# Minibinder variants against the UvrC GIY-YIG domain

The target is the GIY-YIG domain of UvrABC system protein C, a DNA excision repair nuclease, from Leptospira interrogans serogroup Icterohaemorrhagiae serovar Lai. The site spans helices and strands, with aromatic and aliphatic side chains bordered by charged ones. An 81-residue minibinder meets it through its second and fourth helices, a loop and its C-terminal tail.

Target sequence: ASPGCYLWKSKKGEVLYVGKAKNLDKRVRSYLKENHPDVKTKVLQREIFDLDWIATGTEKEALILEATLIKKHNPRFNV

Starting binder sequence: SAEARAKLEAVSEIVIAEMAEELGVEERLMSILLDSIVRAYPSEYLAMSPAEQRRRMRRDLKKAYESSVEAIASGLDDDDR

Predicted starting complex, target first:
């Protein structure tokens, strides 16, 4: 897998959260191994509908893309 | 083998559709997560029967989805993981 950015989207197409991964498969694998507290945020779960992935050639490009997407979309769930 | 991998992909397509409907999300979201899961554990999945593949895929996919949502909501989602 390559570096890149992922965009969690609502049903209406709103970008809710932008994240960056050095390796998408490693990121997903970490979700399978980690035990989070059983406290789920129902608001976010109700709004999520779609996920996009944008691969980049390098980690530096992914970092730049992440910043660009956050500035463009001002996602509600990014800090 | 090519035949075993094709059968695994067929089960994946079924699980993607089932889980997207059950969780109320687009199939692409499920596909991205499941493809990554299967790529992380290819020999384990290939060794399973189709019924075992389906059960394991559904469990792993639900966990990956729920864990990713929780990580975002709690502010623990970063690229060092």
């Amino acid at each position: 897998a390559s570096p890149g950015c992922y965009l969690w989207k609502s049903k209406k197409g709103e970008v809710l959260y932008v994240g960056k991964a050095k390796n998408l498969d490693k990121r997903v694998r970490s979700y399978l191994k980690e035990n989070h507290p059983d406290v789920k945020t129902k608001v976010l779960q109700r709004e999520i509908f779609d996920l996009d992935w944008i691969a980049t050639g390098t980690e530096k490009e992914a970092l730049i893309l992440e910043a660009t997407l956050i500035k463009k979309h001002n996602p509600r769930f990014n800090v | 083998s090519a035949e075993a991998r094709a059968k695994l992909e067929a089960v994946s397509e079924i699980v993607i559709a089932e889980m997207a409907e059950e969780l109320g999300v687009e199939e692409r979201l499920m596909s991205i997560l499941l493809d990554s899961i299967v790529r992380a554990y290819p020999s384990e999945y290939l060794a399973m029967s189709p019924a075992e593949q389906r059960r394991r895929m559904r469990r792993d996919l639900k966990k990956a989805y729920e864990s990713s949502v929780e990580a975002i909501a709690s502010g623990l989602d970063d690229d060092d993981r």

All structures and binding outcomes here are computed, not measured. Every mutation is in the binder, and each variant is compared with the current lead, initially the starting design.

## Helix 2 and the acidic tail

Ser36His changes a helix 2 serine that hydrogen-bonds to target Asp25 and rests against target Val28. The predicted outcome for binding is a decline. The variant cannot be placed reliably on the target, so its contacts are unknown, but an imidazole ring may be too large for this spot.

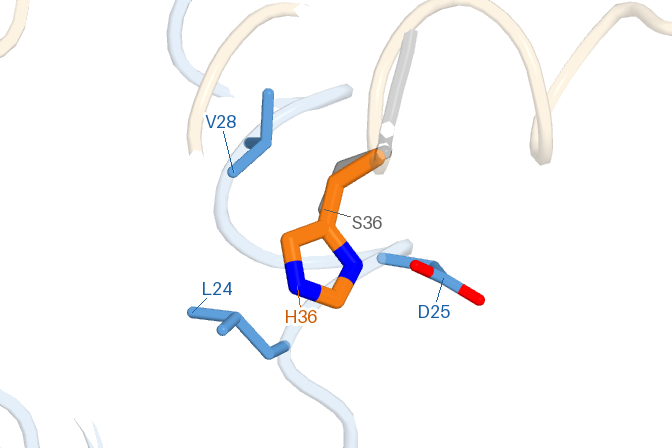
Ser36His beside target Leu24, Asp25 and Val28, with the old side chain gray, the new one orange and target residues blue. Only one of the repeated predictions is pictured each time, with dashes for its possible hydrogen bonds; the discussion ignores those that don't recur across predictions.

Asp78Trp replaces a tail residue that has a backbone hydrogen bond with target Arg27. Against the current lead, the computed binding outcome is a loss. The tryptophan only grazes target Tyr17, and neighboring binder Asp77 loses a hydrogen bond to that tyrosine and its salt bridge to target Arg27. The mutation probably unsettles the tail without finding a pocket for the ring.

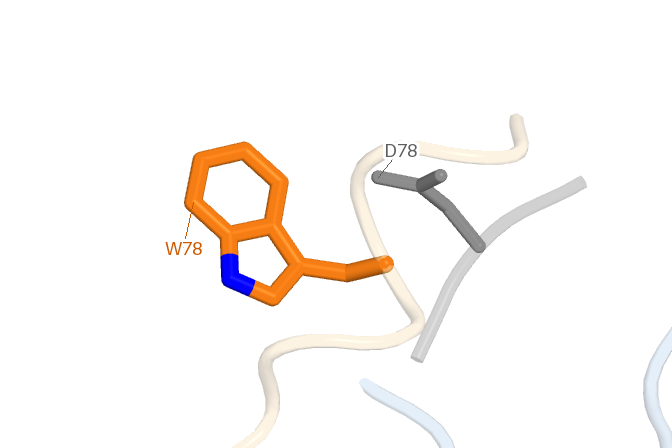
Asp78Trp, with the old binder laid onto the new pose and no target residue near enough to draw.

Arg28Lys alters a helix 2 arginine that pairs with target Asp50 and Asp52 and hydrogen-bonds to the backbone of target Leu51. The prediction shows essentially no effect on binding, and the lead stands. Lysine keeps the salt bridges but drops the backbone bond, suggesting that this bond is dispensable while the charge pairing remains.

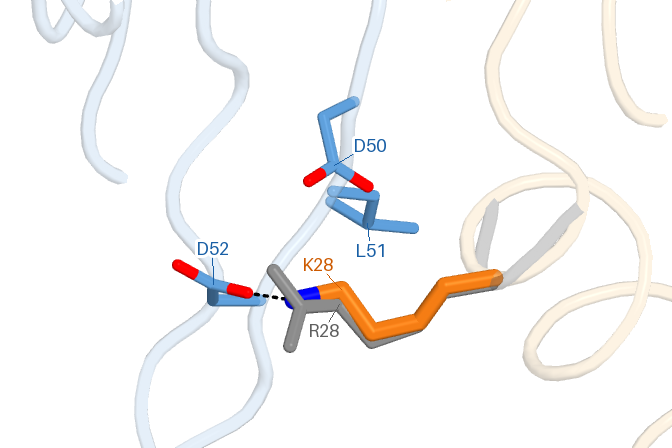
Arg28Lys beside target Asp50, Leu51 and Asp52.

Ser36Ala removes the hydroxyl that bonds to target Asp25. The substitution slightly enhances predicted affinity, and this variant becomes the current lead. Alanine still touches target Asp25 and Val28, and binder Leu33 now reaches that valine too. A small, helix-favoring side chain seems to suit this close approach, consistent with the histidine result.

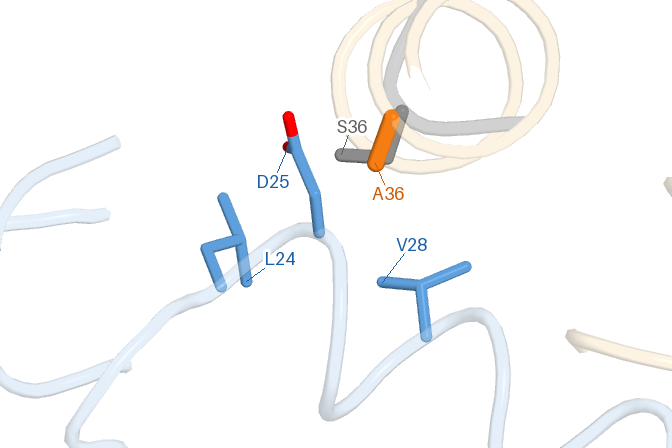
Ser36Ala beside target Leu24, Asp25 and Val28.

## Helix 4, the tail and the hydrophobic center

Ala73Gln lengthens a helix 4 residue lying against target Lys40 and Thr41. Relative to the current lead, it is predicted to disfavor complex formation. Glutamine meets target Lys42 and Leu44 instead, while binder Val69 loses target Thr41 and Ile48, and binder Asp77 loses its backbone hydrogen bond with target Tyr17. The longer side chain may displace the helix end and the tail beyond it.

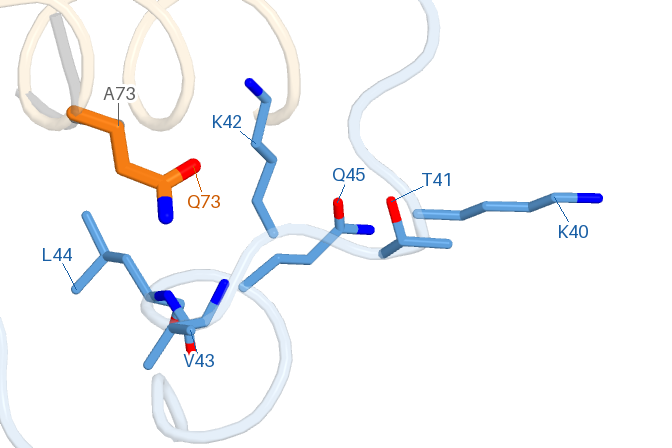
Ala73Gln beside the target stretch from Lys40 to Gln45.

Asp78Leu puts an aliphatic side chain at the tail position that has a backbone hydrogen bond with target Arg27. The modelled outcome for binding is a slight decline. Leucine finds no lasting partner on the target. As with tryptophan, a hydrophobic group seems a poor trade for an aspartate in an acidic tail near basic target residues.

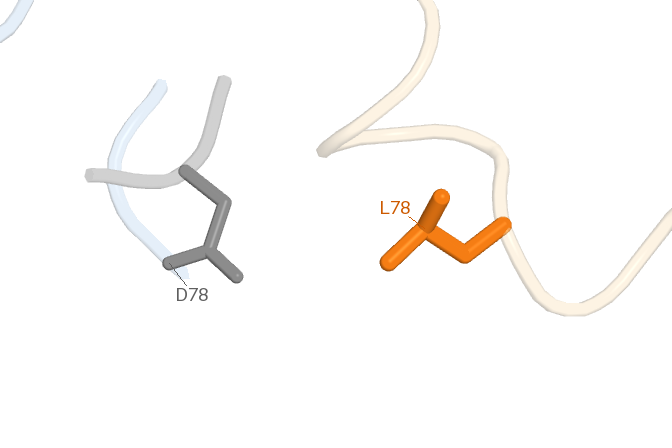
Asp78Leu, with the old binder overlaid on the new pose and no target residue close enough to show.

Ala64Ile enlarges a helix 4 alanine that only brushes target Val28, Tyr31 and Leu32. Compared with the current lead, the predicted binding outcome is a loss. Isoleucine does contact target Val28 and Tyr31 more fully, but binder Leu33 loses that valine, binder Ala36 leaves target Asp25, and binder Arg28 loses its bond to the target Leu51 backbone. The added bulk probably shifts helix 2 out of place.

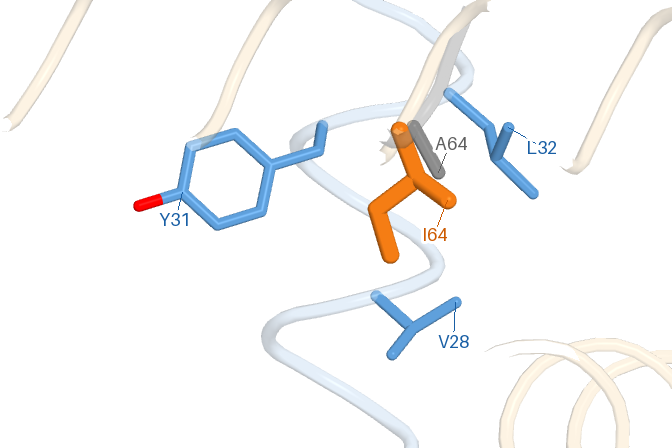
Ala64Ile beside target Val28, Tyr31 and Leu32.

Leu33Tyr/Asp60Tyr changes both contacting helices: binder Leu33 sits against target Val28 and Leu51, and binder Asp60 against target Leu32. The pair is computed to be strongly unfavorable for binding. No dependable model of the complex emerges. The aromatic rings may overcrowd the center, though neither mutation can be blamed individually.

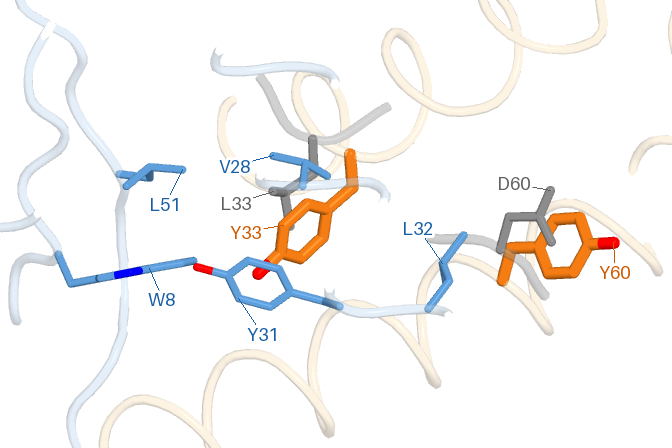
Leu33Tyr/Asp60Tyr with target Trp8, Val28, Tyr31, Leu32 and Leu51.

## The edges of the interface

Glu26Ser shortens a loop residue that touches target Phe49 and Asp50 and pairs backbone to backbone with the phenylalanine. The substitution enhances predicted affinity and is carried forward. Serine keeps those contacts and adds hydrogen bonds to target Asp50 and the target Phe49 backbone. The likely benefit is that a short hydrogen-bond donor replaces a negative charge beside an acidic patch.

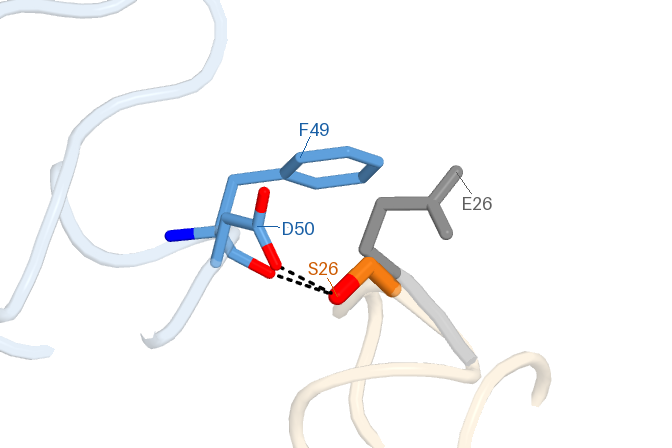
Glu26Ser beside target Phe49 and Asp50.

Glu70Ala trims a helix 4 glutamate that lies against target His36 and Thr41. In the prediction it favors complex formation, and it joins the current lead. Alanine retains only the histidine contact, and binder Val69 loses target Ile48, so the contacts do not explain the gain. Relief of repulsion is possible, since the glutamate approaches target Asp38 in both Asp78 variants.

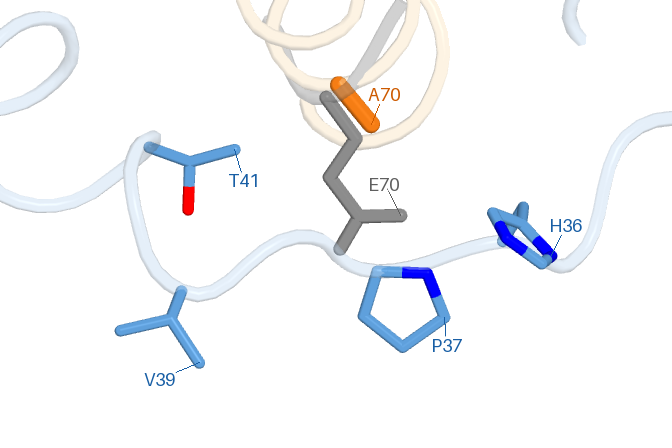
Glu70Ala beside target His36, Pro37, Val39 and Thr41.

## Polar contacts along the helices and tail

Glu27Arg/Ser67Gly reverses a helix 2 charge that has no stable target partner and removes a helix 4 side chain that hydrogen-bonds to the backbones of target Tyr31 and Glu34. The expected outcome for binding is no real change, and the pair is not adopted. Arginine also stays unengaged, while glycine only skims the serine's partners. Contacts elsewhere may balance out: binder Ala71 gains target Tyr31, for example, while binder Ile37 loses target Val28.

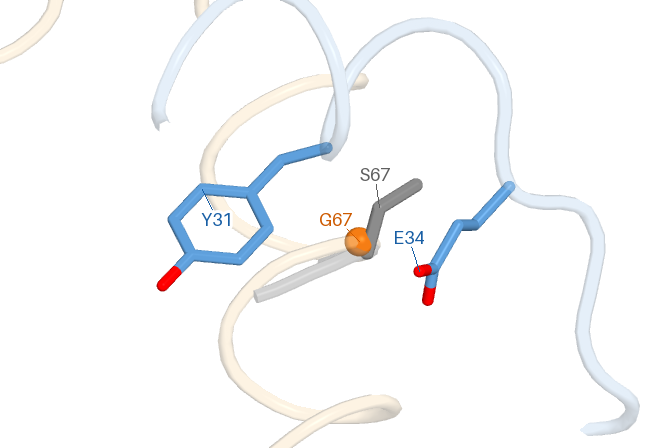
Ser67Gly beside target Tyr31 and Glu34.

Asp77Glu extends a tail aspartate that hydrogen-bonds to target Tyr6, Tyr17 and Tyr31 and forms a salt bridge with target Arg27. Against the current lead, the modelled binding outcome is a slight loss. Of those partners glutamate keeps only Tyr17, and binder Asp79 loses its salt bridge to target Lys20. The charge is unchanged, so the extra methylene probably spoils the geometry.

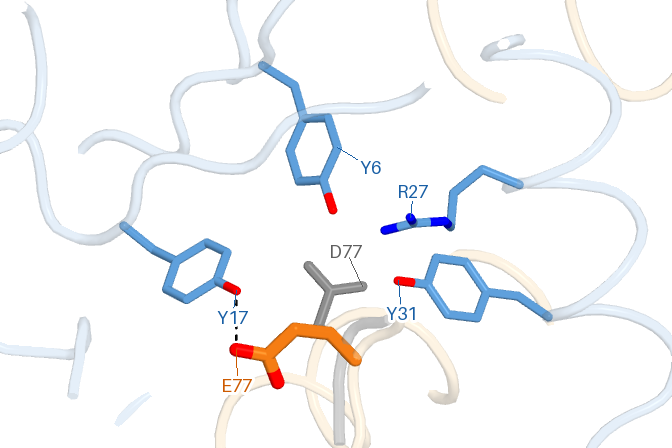
Asp77Glu among target Tyr6, Tyr17, Arg27 and Tyr31.

Arg28Asn replaces an arginine that, in the current lead, pairs with target Asp52 and bonds to the target Leu51 backbone. No appreciable effect on binding is predicted, so arginine stays. Asparagine preserves the backbone bond and hydrogen-bonds to target Asp50. Together with the lysine variant, this suggests that different polar contacts can serve here and that positive charge is optional.

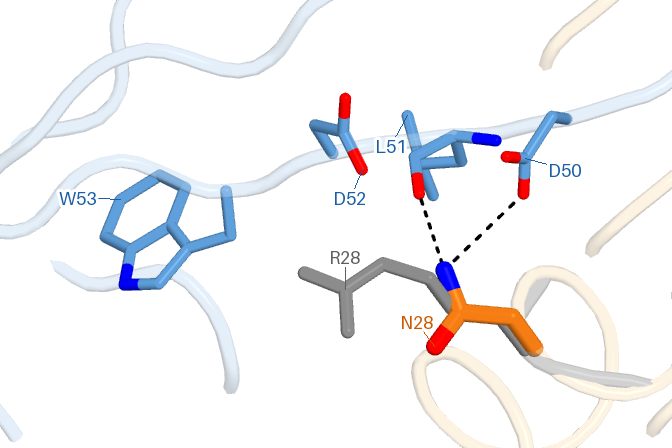
Arg28Asn beside target Asp50, Leu51, Asp52 and Trp53.

Tyr41Ser/Ser67Gly removes a loop tyrosine resting on target Arg29, along with the serine that bonds to the target Tyr31 and Glu34 backbones. The pair slightly enhances predicted affinity and enters the lead. Both new residues make only glancing contact with those partners, while binder Ile32, Leu33 and Val69 gain target Asp52, Val28 and Ile48, respectively. Binder Ile37 and Asp60 lose target Leu32. Smaller side chains may let the helices settle differently, but neither mutation is tested alone, so the credit belongs to the pair.

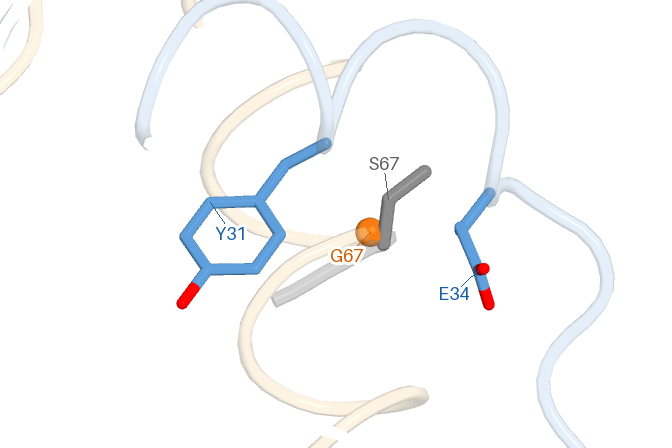
Ser67Gly, from the Tyr41Ser/Ser67Gly variant, beside target Tyr31 and Glu34.

## The whole interface

The best design carries Glu26Ser/Ser36Ala/Tyr41Ser/Ser67Gly/Glu70Ala. Its interface is confidently modelled, and its predicted binding is far better than that of the start.

Final binder sequence: SAEARAKLEAVSEIVIAEMAEELGVSERLMSILLDAIVRASPSEYLAMSPAEQRRRMRRDLKKAYEGSVAAIASGLDDDDR

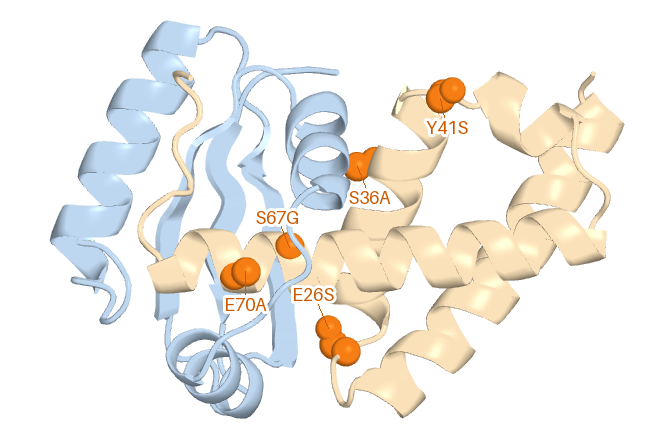
The final complex, with the target pale blue, the binder pale orange and side chains that differ from the start as orange spheres.

The predictions favor a hydrophobic center with polar anchors around it. Binder Leu29, Ile32, Leu33 and Ile37 cover the patch formed by target Trp8, Val28 and Leu51, while binder Tyr65, Ser68, Val69 and Ile72 lie over target Trp8, Tyr31 and Leu44. In the binder's tail, aspartate is preferred at 77, for the target's tyrosines and Arg27, and also at 78, while Asp79 and Asp80 pair with target Lys20 and Lys22. Near target Asp50, serine suits binder position 26, and position 28 accepts arginine, lysine or asparagine.

Elsewhere on the binder, the predictions favor alanine at 36, 64, 70 and 73 and, slightly, serine at 41 together with glycine at 67. They argue against added bulk at 36, 64 or 73, paired tyrosines at 33 and 60, glutamate at 26, 70 or 77, and large hydrophobic side chains at 78.